The target was ribosomal protein S18 acetylase RimI from Bacillales.

Target sequence: MHFLSIKWMEWQKQPIEETDSIILRQATLEDYEMRVRLSVSAFGLDEKDARAMESKVFEDNTEMLMIDVNDETVGKIRVSREEGQPWIYGFSILPEHQGKRRGRKVLRRVIQEQGSTGYSIYLEVETKNDHALGLYKSVGFKVVHVQDYYRYQRV

Starting nanobody, numbered sequentially: QVQLVESGGGLVQAGGSLRLSCTASGRISRIVLSAWFRQAPGKEREFLATVTWPSGMAYYMDSVKGRFTISRDKGKNTVYLQMDSLKPEDTAVYYCTAGTLSNLGTEYWGQGTQVTVSS

Predicted structure:
């Protein structure tokens, strides 16, 4: 019986529309409470776990970016580089700022800033997350691998 | 090109704990996914848990969730399986796997390490 599918997606290097209203900036310690709020709302963590996780963000060798729209911080995203290949994860936007149009604009900005000559951008998404899958496809990501895991069962 | 070596298996009493390690060597750049499986004599191989290397996100089968913890250490090219509250039905050969970015459809497998849980 099928248990888990993880989809690995690759940006296909299509031209993207530039957006000037979305600013990606490096997170600072002053962003701590916002990062906690985002992690609780997006990942279902209880507040204690979210605080523990976000207190260690600068001890990690990954990049944490805050997403600003019209001078208001509305989200965050993390970037890890695996031998120069950017992997994005932890993308979250506050519920009051969500929408397909906004999500796409933010992702296009991330792609514009994180894409480089000779490298593409990767991400992982669990198969059951249909909304995220559709959003990533809409900005030029394509599924390049599906990793399936099965539960052992007697027949 | 990539070799995986499991260690940490052995004999343990029911209720005990073991920590398995799986260290990658060779051309080990670009590992992006690791997993643990087990196979008891006369049974089919069973998926247990997986971890993604870029994010560290872990996924578990219900039979081991809460008792087993998978993690990875990028600096040591090592994936771990912490096994707590062991039961006799956990007796099996445990295998680690790894997938690389350049070869996402191909999994490398270790030789296995025996875990025996006595009642």

All structures and binding effects described here were inferred by computation rather than observed.

With A35L/G105H in place, the binder was predicted to fall far short of the starting design. In the binder, A35 of CDR1 had rested against target Y149, while G105 of CDR3 only grazed target H145. The variant could not be placed reliably on the target. Enlarging these small residues may have caused crowding, but neither replacement could be singled out, and both were dropped.

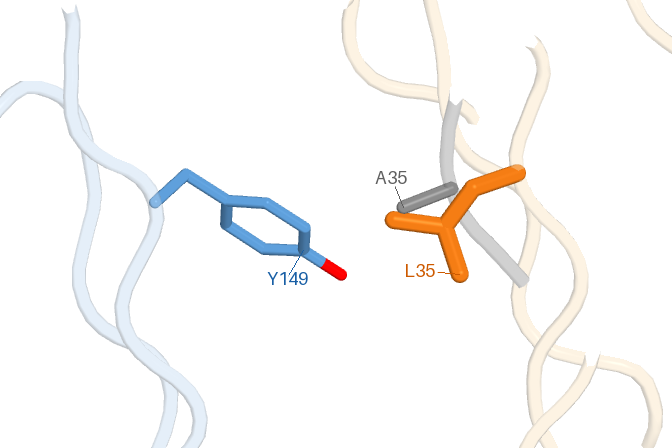
A35L beside target Y149, with the old side chain in gray, the new one in orange and the target in blue. These views use one predicted model apiece and draw its polar contacts as dashes; the discussion ignores those that don't recur across predictions.

The L33F/S55R variant was expected to bind much less tightly than the current lead, still the starting design. Binder L33 (CDR1) had contacted target W8 and Q147, and binder S55 (CDR2) had lain against target Y89 while hydrogen-bonding to E124. Added bulk might have been a problem at either site, but no dependable model of the complex emerged to show this. Neither replacement was kept.

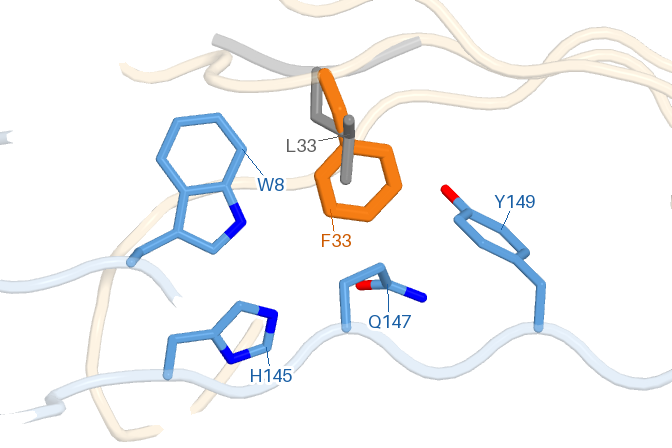
L33F laid onto the earlier design's pose, with target W8, H145, Q147 and Y149.

S55A/Y59H, when placed in the current lead, seemed highly unfavorable to predicted binding and was discarded. Both binder positions lay in CDR2. Alanine lacked the hydroxyl that serine had offered target E124, and histidine put a smaller, more polar ring where tyrosine had covered target L4 and I6. Either loss could have mattered, although the variant's binding geometry was too uncertain to tell.

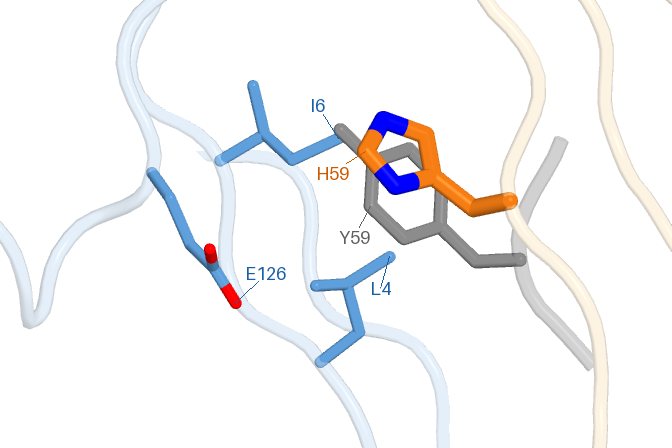
Y59H with target L4, I6 and E126.

Bearing the G99K replacement, the binder was predicted to bind more strongly. The CDR3 glycine had made no lasting contact, whereas lysine lay along target Q147 and hydrogen-bonded to both H145 and Q147. Its long chain and terminal amine plausibly reached polar partners on this strand that glycine could not. Binder framework residues R45 and F47 also gained backbone hydrogen bonds to target Q153 and R151, respectively. This variant became the current lead.

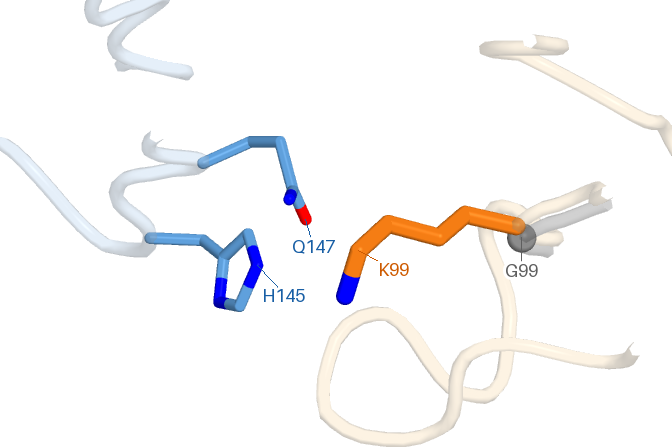
G99K with target H145 and Q147.

Under M57R, computed affinity held about steady. The CDR2 methionine had no persistent partner, and arginine only brushed target E126, so the opposite charges apparently contributed little. Binder P54 picked up a contact with target E82 without evident benefit, and the current lead was retained.

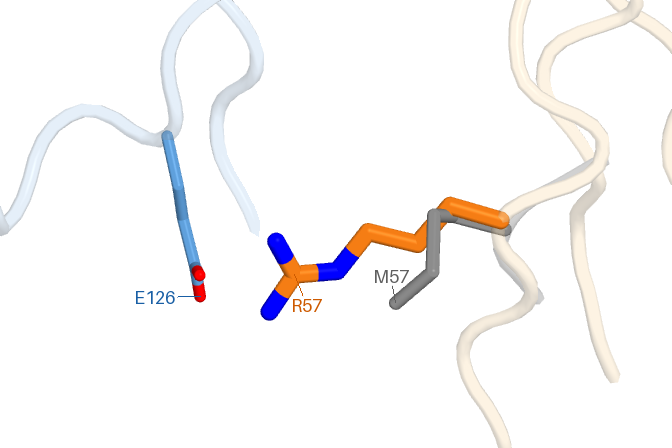
M57R near target E126.

After T106V, the binder was expected to bind much as before. Neither residue at this CDR3 position engaged the target consistently, which probably explained why exchanging a hydroxyl for a methyl group mattered so little. The replacement was not carried forward.

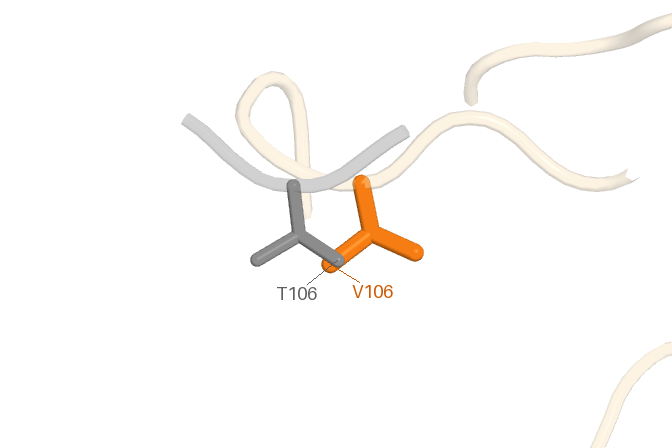
T106V, with no target residue near enough to be drawn.

With P54I/M57R in place, the modelled binder appeared to outbind the current lead. In CDR2, proline had touched target W87 and made a backbone hydrogen bond to Y89. Isoleucine lacked that bond but fitted against target E82, W87 and Y89, while binder R57 found no stable partner in this model. Broader nonpolar packing may have outweighed other losses: binder V32 left target W87, and binder T52 and S55 lost hydrogen bonds to target E124. Because M57R alone had been neutral, P54I was the likelier source of the gain. Both replacements were kept.

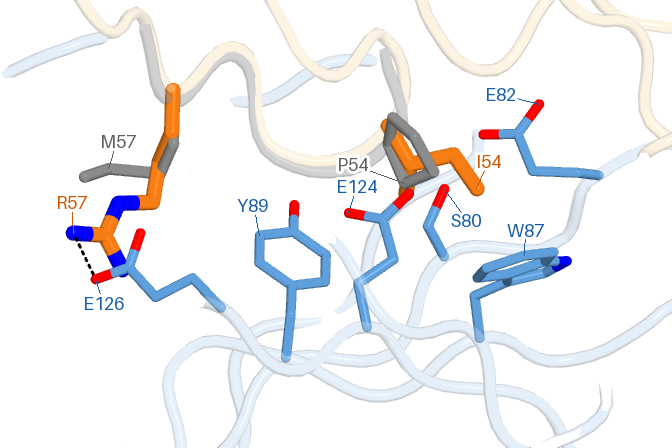
P54I/M57R with target S80, E82, W87, Y89, E124 and E126.

The R30Y/L101F variant was predicted to bind more tightly than the current lead. In CDR1, binder R30 had formed a salt bridge with target E82 and a backbone hydrogen bond to E83. Tyrosine gave these up but stayed against both glutamates, added packing with target W87 and hydrogen-bonded to Q85 and W87. In CDR3, binder L101 had contacted target E83 and W87, whereas phenylalanine met Q85, W87 and Y122. Binder V32 also returned to target W87, and binder T52 recovered its bond to target E124. Aromatic rings seemed to suit this partly aromatic, partly polar surface, although their contributions were not separated. Both entered the current lead.

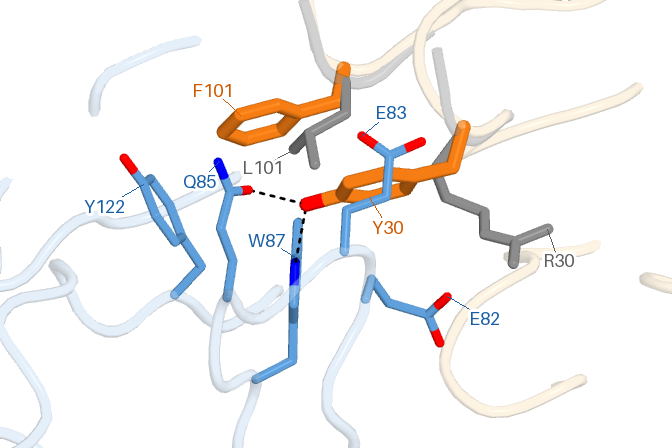
R30Y/L101F with target E82, E83, Q85, W87 and Y122.

In the calculations, L33F/T52A seemed unfavorable to binding when added to the current lead. Phenylalanine at binder position 33 kept target W8 and Q147 but exchanged Y149 for I6. Alanine at CDR2 position 52 gave up the hydrogen bond and nearly all contact with target E124, and binder L104 lost its backbone bond to target H145. Packing gained elsewhere apparently did not compensate. Either replacement could have been responsible, and neither was adopted.

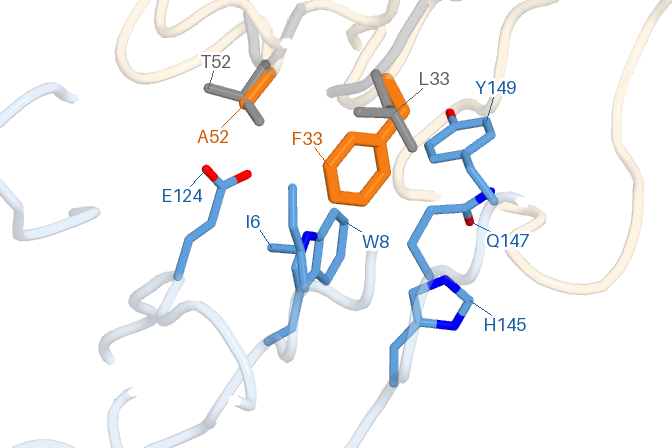
L33F/T52A with target I6, W8, E124, H145, Q147 and Y149.

Bearing T50V, the binder had essentially unchanged predicted binding strength. Valine, similar in shape to the CDR2 threonine, preserved the packing against target Y149 but not the hydrogen bond. Among other shifts, binder E107 gained a hydrogen bond to that tyrosine, while binder T52 lost its bond to target E124. Shape may have mattered more than the hydroxyl here, or the changes may have cancelled. The current lead kept threonine.

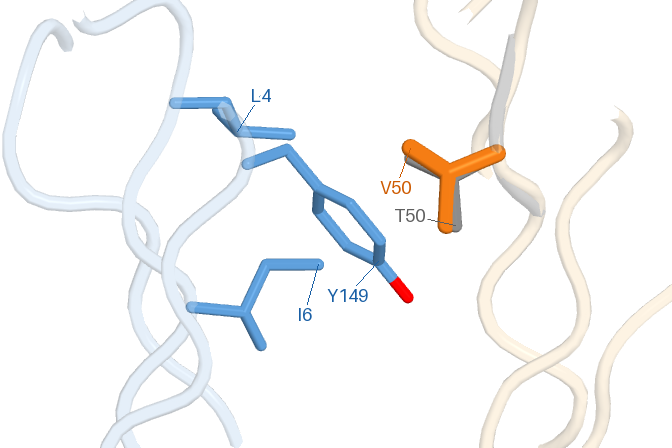
T50V with target L4, I6 and Y149.

Under Y59R/G105S, modelled affinity stayed about level. Arginine at binder position 59 still contacted target L4 and turned the tyrosine's hydrogen bond with target E126 into a salt bridge. It also approached target K128, whose like charge may have offset that attraction. Serine at binder position 105 skimmed target H145 as glycine had. The pair was set aside.

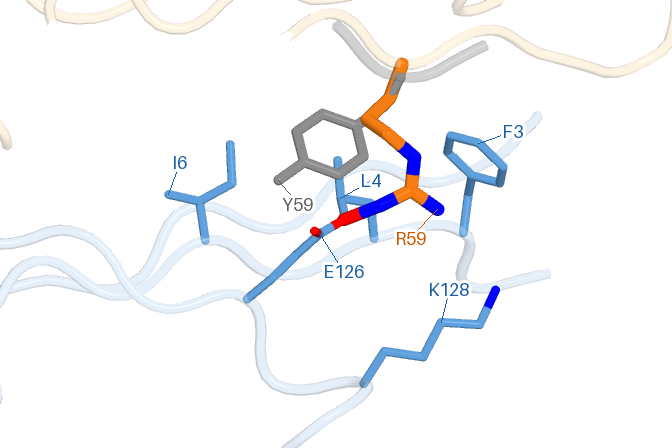
Y59R with target F3, L4, I6, E126 and K128.

After I54P/L104N, the binder was expected to bind far more loosely. Restoring proline recovered the backbone bond to target Y89 but sacrificed packing against E82 and Y89. In CDR3, binder L104 had held target H145 through packing and a backbone hydrogen bond, and the polar asparagine maintained neither. Binder K99 and F101 also lost packing with target Q147 and Q85, respectively. Weakening two patches at once could have explained the large decline, and the variant was discarded.

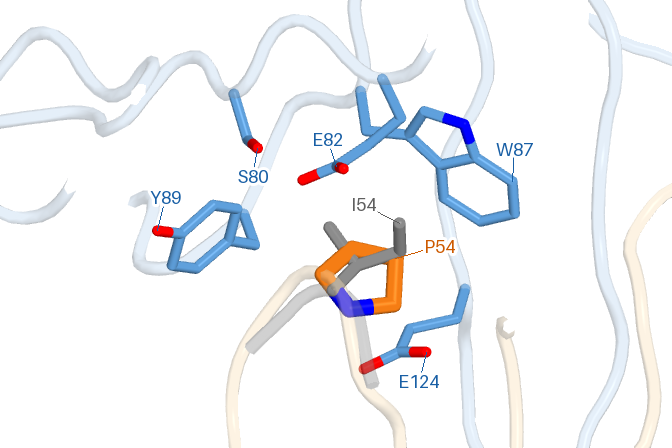
I54P with target S80, E82, W87, Y89 and E124.

With L33I/G105S in place, the binder appeared to match the current lead in predicted affinity. Isoleucine retained target W8 and Y149 but not Q147, and serine again made only glancing contact with target H145. A few contacts formed elsewhere, including one between binder L104 and target W8. Binder position 33 thus seemed to tolerate another aliphatic residue of the same size, but the current lead was unchanged.

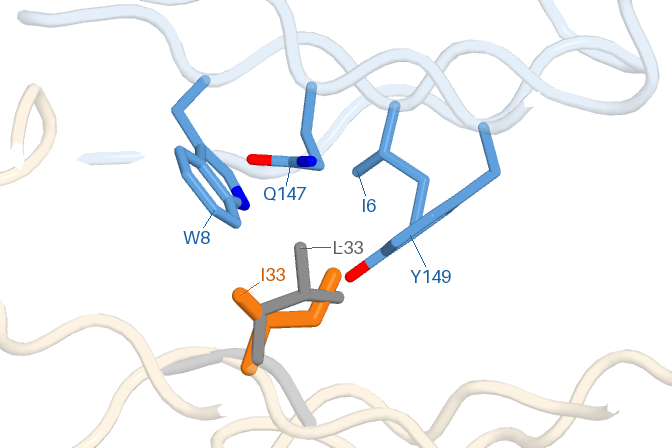
L33I with target I6, W8, Q147 and Y149.

The L104F variant was predicted to bind about as well as the current lead. Unlike asparagine, phenylalanine preserved both the packing and the backbone hydrogen bond with target H145, consistent with a preference for a hydrophobic residue. It also reached target W8, and binder K99 bonded to target H145. The contacts did not explain why these additions brought no gain. Leucine was retained.

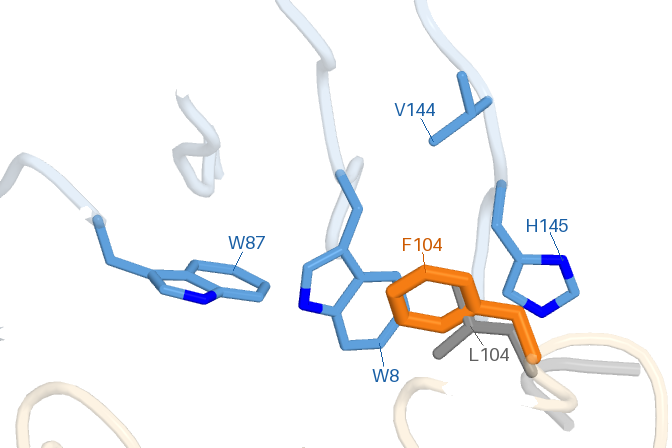
L104F with target W8, W87, V144 and H145.

L33F/G105R, when placed in the current lead, seemed detrimental to computed binding and was not kept. Phenylalanine contacted target I6, W8, H145 and Q147 but again lost Y149, while arginine found no regular partner. Despite some new contacts elsewhere, binder Y30 and V32 lost packing with target W87, as did binder F37 with target Y149. The larger ring may have displaced its neighbors, although L33F was never tested alone.

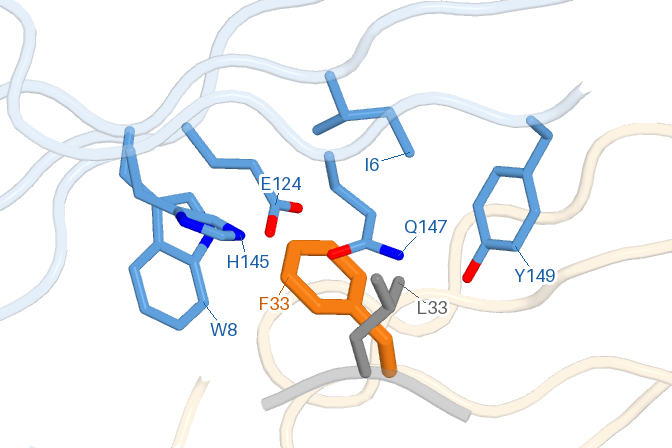
L33F with target I6, W8, E124, H145, Q147 and Y149.

The best design overall carried R30Y/P54I/M57R/G99K/L101F. It was predicted to bind far better than the starting nanobody, and its interface was modelled with confidence.

Final sequence: QVQLVESGGGLVQAGGSLRLSCTASGRISYIVLSAWFRQAPGKEREFLATVTWISGRAYYMDSVKGRFTISRDKGKNTVYLQMDSLKPEDTAVYYCTAKTFSNLGTEYWGQGTQVTVSS

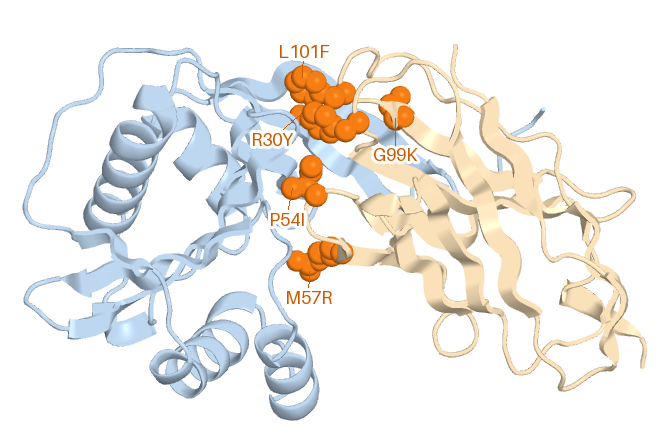
The final complex, with the target in pale blue, the binder in pale orange and the side chains that differ from the start as orange spheres.

Overall, the predictions favored aromatic and branched hydrophobic side chains around target W87, supplied by binder Y30, V32, I54 and F101. Along target H145 and Q147, they favored a long hydrogen-bond donor, lysine, at binder position 99 and leucine or phenylalanine at 104. Target Y149 was surrounded by binder L33, A35, F37, F47 and T50, with similarly sized residues tolerated at 33 and 50. Binder T52 hydrogen-bonded to target E124, and binder R57 and Y59 engaged target E126, the arginine through a salt bridge in the final model, although added positive charge there showed no clear benefit of its own.

The changes to avoid were all inferred from paired replacements and so remained individually uncertain. The predictions disfavored every variant with phenylalanine at binder position 33, along with those carrying leucine at 35, a large residue at 105, alanine at 52, alanine or arginine at 55, histidine at 59, or proline at 54 together with asparagine at 104.